A proline sits just ahead of a short strand in the target, a DNA replication complex GINS family protein, and both a strand and a helix of an 89-residue minibinder lean against it.

Target sequence: MLTFDKVRDMERLEKQSKKLQKMPEDVVEQLREYVKRKEKGEKTSSDITELENIKSTIKRFFELREGKIVSAALDTVRTGLPPENMTKSEETLFYRLTEEMKKYRESFFSELGRETAATPMYRVKKTLPTFVGPDMKSYSLKENDIINIPQPLDELLLKEGVIEKAG

Starting binder: SDDDEEEIEIKYRPDPGTGEAVLRIKVKRRRADTGEEEDFEFVTEFPEIPSAEEMRLQYRINRFPMRILGLKGAARALERWYRRYRRSQ

That proline is target P129, touched by binder T44, F46, P47 and Q58. Along the binder's third strand, E45 makes a backbone hydrogen bond with target T130, while F40 and F42 cover target M136. The binder's first helix lies across a largely nonpolar surface that includes target F131, P134 and L157, and its R60 forms a salt bridge with target E160.

Every structure and every gain, loss or tie described here is computed rather than measured. Each mutant is built from and compared with the template, the best design so far.

Incorporating L69A is predicted to leave affinity essentially unchanged. Binder L69, in the first helix, only grazes target P134 and M136, and alanine makes no lasting contact. Although other helix contacts shift, the leucine appears to contribute little. The template keeps L69.

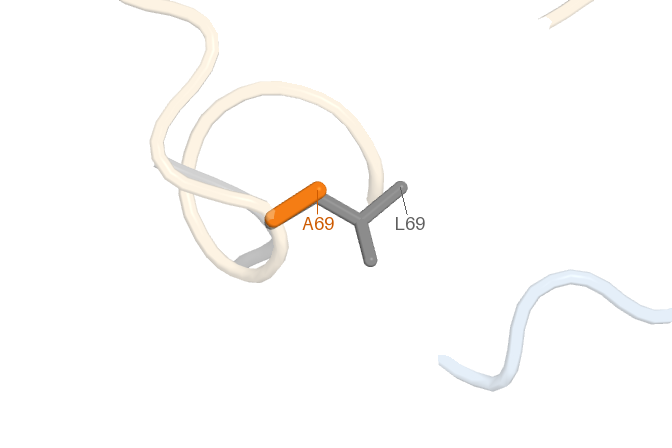
L69A, with the old side chain in gray and the new one in orange; target residues, blue in other close-ups, are too distant to be drawn. Throughout, dashed lines are the polar contacts of just the one model drawn; a bond that most other predictions lack is treated as absent in the text.

After L57M, the binder is expected to hold the target more loosely than the template does. Binder L57, also in the first helix, rests against target E160 and V162, whereas the mutant cannot be placed reliably on the target. A compact, branched leucine may fit here better than a longer, more flexible methionine. L57 stays.

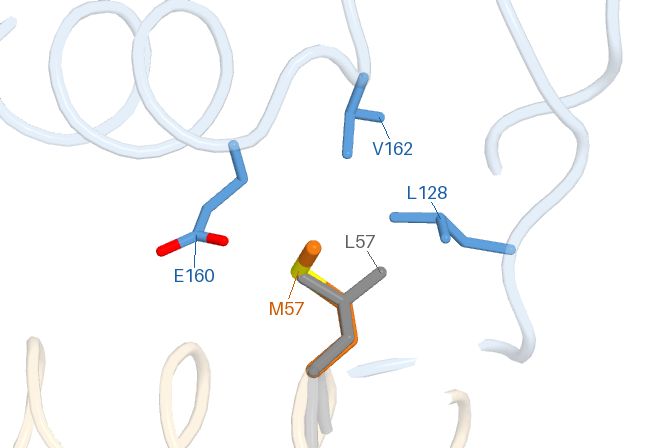
L57M superimposed on the template's pose, beside target L128, E160 and V162.

When I61T is introduced into the template, predicted binding declines sharply. Binder I61 reaches from the first helix to target F131 and L157, and with threonine no dependable binding arrangement emerges. Threonine keeps the branching but is smaller and carries a hydroxyl, probably a poor match for such nonpolar partners. The change is discarded.

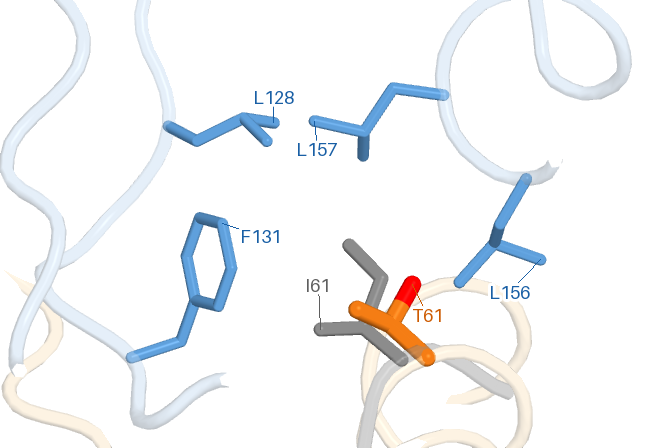
I61T overlaid on the template's pose, among target L128, F131, L156 and L157.

Incorporating F46V lowers the computed affinity. Binder F46, on the third strand, lies against target P129, and the valine mutant's position on the target is uncertain. Aromatic rings stack well on proline, and valine likely lacks the reach and flat face to substitute. F46 is retained.

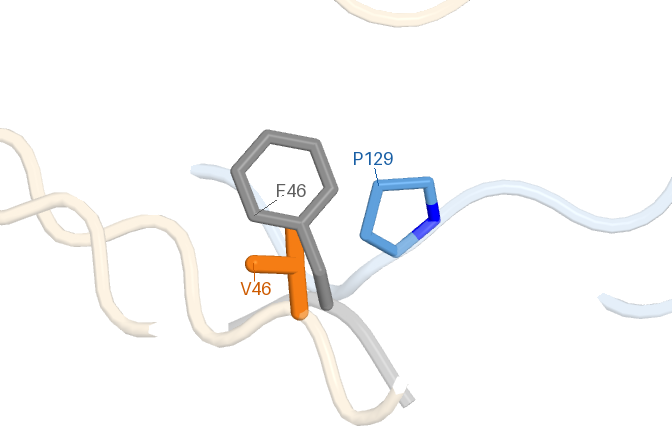
F46V placed on the template's pose, next to target P129.

After P65I, the modelled binder grips the target more tightly than the template does. Isoleucine touches the same target residues as the proline, G133 and P134, while binder P47 leaves target P129 and binder F64 leaves target P134. These contacts do not explain the gain. One possibility is a steadier first helix, since proline lacks the backbone NH used in helical hydrogen bonds. This mutant becomes the template.

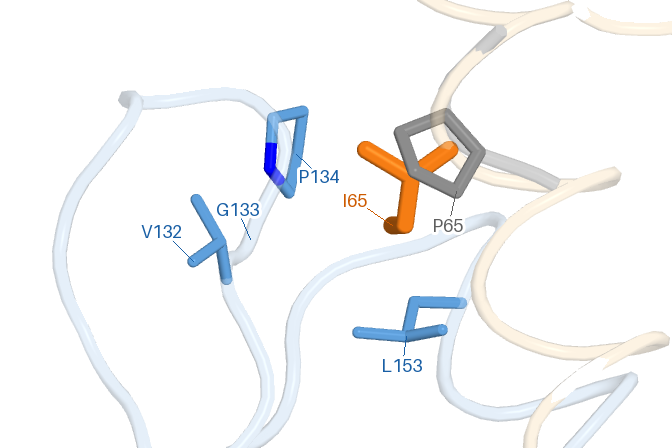
P65I with target V132, G133, P134 and L153.

When L69F enters the new template, predicted binding weakens. Binder L69 now rests on target P134, and phenylalanine extends that contact to target M136, but binder F40 and F42 both lose their hold on M136. The larger ring may displace the strand's side chains, showing how a new contact can come at the cost of existing ones. L69 remains.

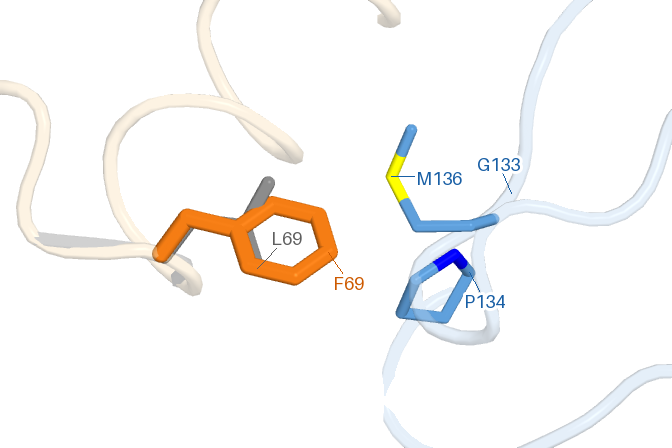
L69F near target G133, P134 and M136, with the template overlaid on the mutant's pose.

Incorporating F40S has little effect on predicted affinity. Binder F40 lies on target M136, which the small, polar serine only brushes, and binder P47 regains its contact with target P129. The ring seems dispensable, perhaps because binder F42 still covers M136. With no clear gain, the template is unchanged.

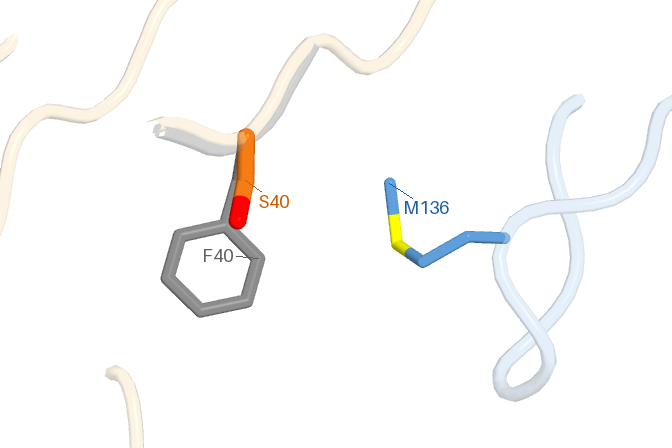
F40S beside target M136, with the template overlaid on the mutant's pose.

After R56N, the binder is predicted to hold the target more firmly. Neither side chain at this first-helix position keeps in touch with the target, but binder P47 now meets target P129 and binder I65 reaches target F131. The benefit is presumably indirect, perhaps through an adjustment in how the helix sits. R56N joins P65I in the template.

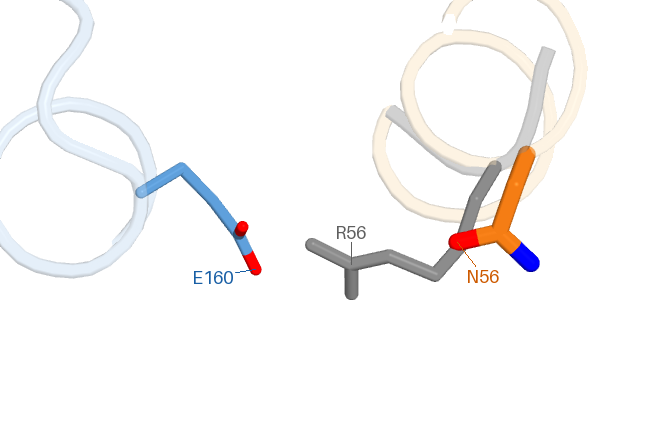
R56N with target E160.

When T44Y is introduced, computed binding falls steeply. Binder T44, on the third strand, sits against target P129, and the tyrosine mutant finds no well-defined placement. The large ring may crowd the place where the two proteins' strands meet. The template keeps T44.

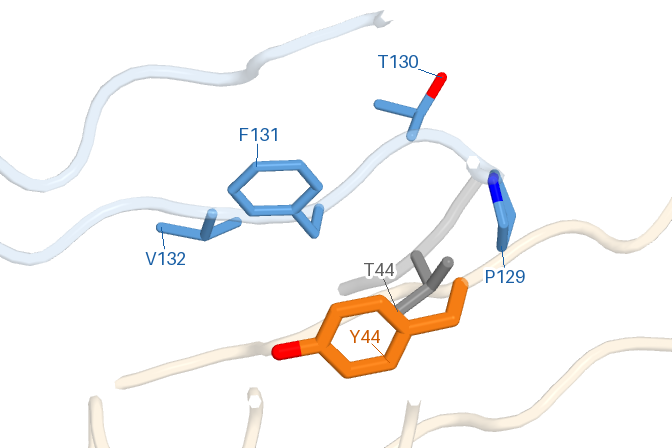
T44Y alongside target P129, T130, F131 and V132.

Incorporating F42A+E45L is expected to reduce affinity greatly. In the template, binder F42 covers target V132 and M136, and binder E45 hydrogen bonds to target T130; the mutant's contacts are too uncertain to assign. Alanine removes a broad nonpolar surface, whereas leucine could in principle preserve a bond made by the backbone. Neither change is tested alone, however, so neither can be blamed. Both are dropped.

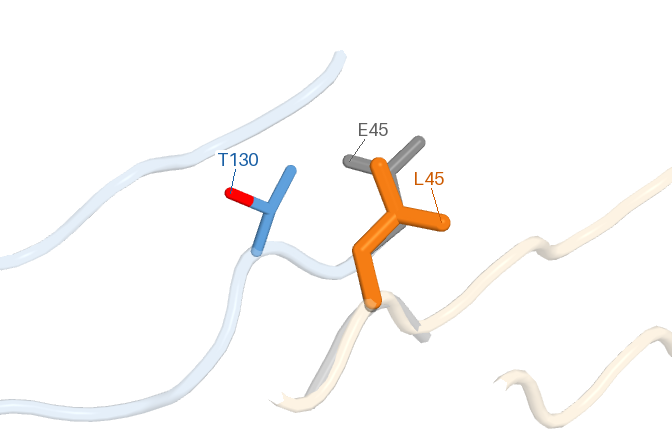
The E45L change superimposed on the template's pose, beside target T130.

After L57E, the binder's predicted hold on the target is much looser than the template's. Binder L57 lies against target E160, and the glutamate mutant has no trustworthy bound position. Repulsion between the carboxylates is plausible, but uncharged methionine also fares poorly here, so leucine's shape probably matters as well. L57 is kept.

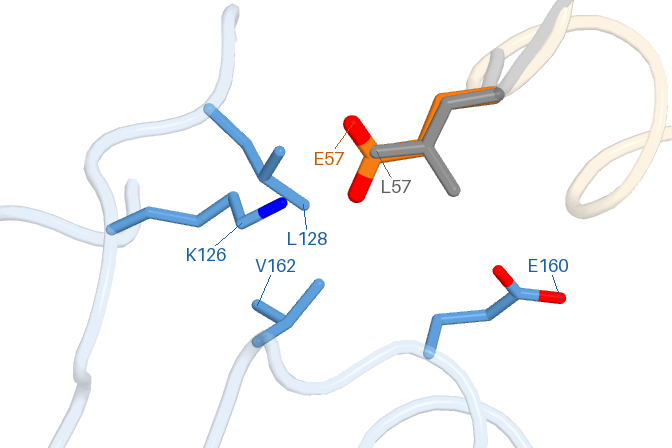
L57E placed on the template's pose, near target K126, L128, E160 and V162.

When V43I is introduced, modelled binding holds steady. Valine and isoleucine alike only skim target T130, F131 and V132 from the binder's third strand. Both suit a strand, and the extra carbon apparently finds nothing useful to fill. The template retains V43.

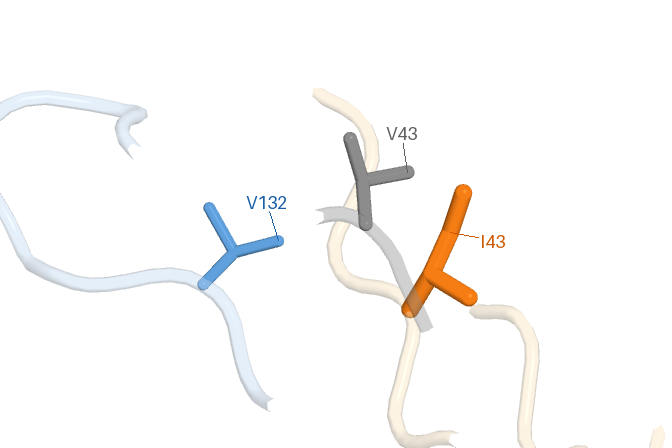
V43I with target V132.

Incorporating Q58M is predicted to boost affinity substantially. Binder Q58, in the first helix, touches only target P129, whereas methionine reaches L128 and F131 too. Binder E54 also comes against P129 as binder T44 loses that contact. Exchanging a polar amide for a flexible, hydrophobic side chain likely suits this nonpolar patch. Q58M is carried forward.

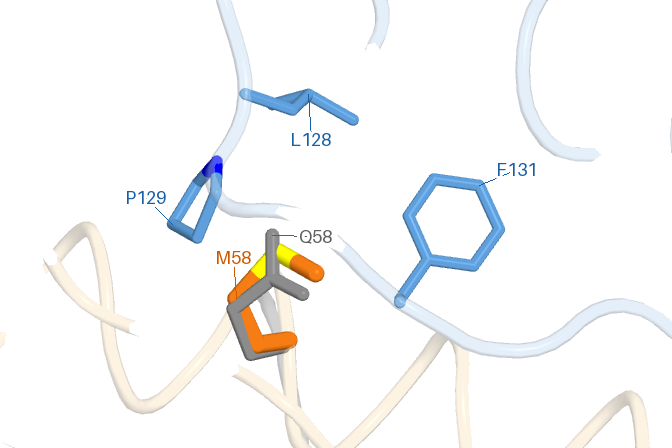
Q58M with target L128, P129 and F131.

After M58L, the binder is computed to hold on less tightly than the new template. Leucine keeps the contacts with target P129 and F131 but loses L128. Hydrophobicity alone therefore seems insufficient, and methionine's longer, unbranched chain may be needed to span the patch. M58 stays.

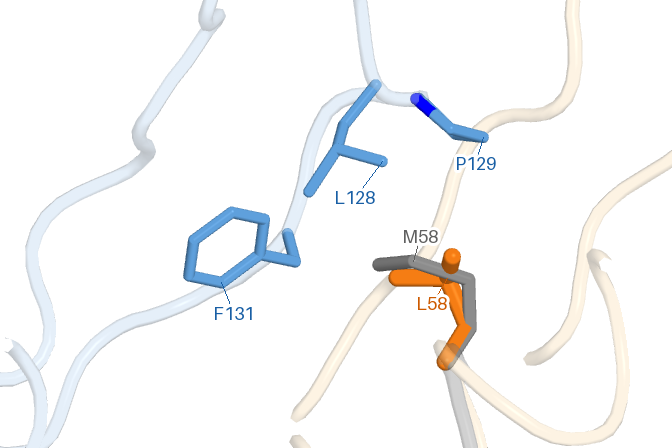
M58L beside target L128, P129 and F131, with the template overlaid on the mutant's pose.

When I65S+R83E is introduced, predicted binding improves. Binder I65 touches target F131, G133, P134 and L153, of which serine keeps only P134. Binder position 83, in the second helix, has no persistent target contact before or after. Elsewhere, binder I61 gains target L156 and binder F64 loses target L153. The contacts offer no clear explanation, and neither change can be credited alone, though the result fits the idea that P65I helps by removing proline. Both changes are adopted.

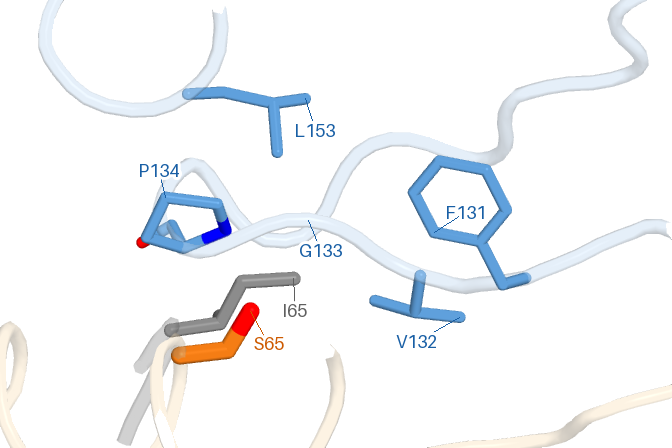
The I65S change with target F131, V132, G133, P134 and L153.

The best design overall thus carries R56N+Q58M+P65S+R83E relative to the start. It is predicted to bind far better than the starting binder, and its interface is modelled with confidence.

Final binder: SDDDEEEIEIKYRPDPGTGEAVLRIKVKRRRADTGEEEDFEFVTEFPEIPSAEEMNLMYRINRFSMRILGLKGAARALERWYERYRRSQ

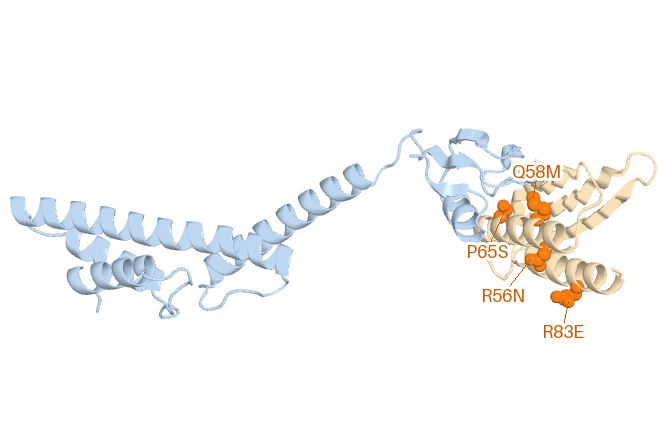
The final complex, with the target in pale blue, the binder in pale orange and side chains that differ from the start as orange spheres.

Against this target, the predictions favor a helix with well-fitted hydrophobic side chains beside a strand that pairs with the backbone of target T130. On the binder's helix, they prefer methionine at 58 to span target L128, P129 and F131, isoleucine at 61 against target F131, L156 and L157, and leucine at 57 beside target E160. Binder R60 supplies the salt bridge and F64 and I68 add nonpolar packing, though these positions are untested. On the binder's strand, the favored residues are an aromatic ring at 46 over target P129, a compact side chain at 44, and F42 and E45, which are tested only together.

Binder positions 40 and 69 tolerate smaller side chains, and 43 accepts isoleucine. Asparagine is favored over arginine at 56, and serine at 65 does well in combination with glutamate at 83. The predictions argue against proline at 65, a small polar residue at 61, methionine or negative charge at 57, glutamine or leucine at 58, valine at 46, and bulky rings at 44 or 69.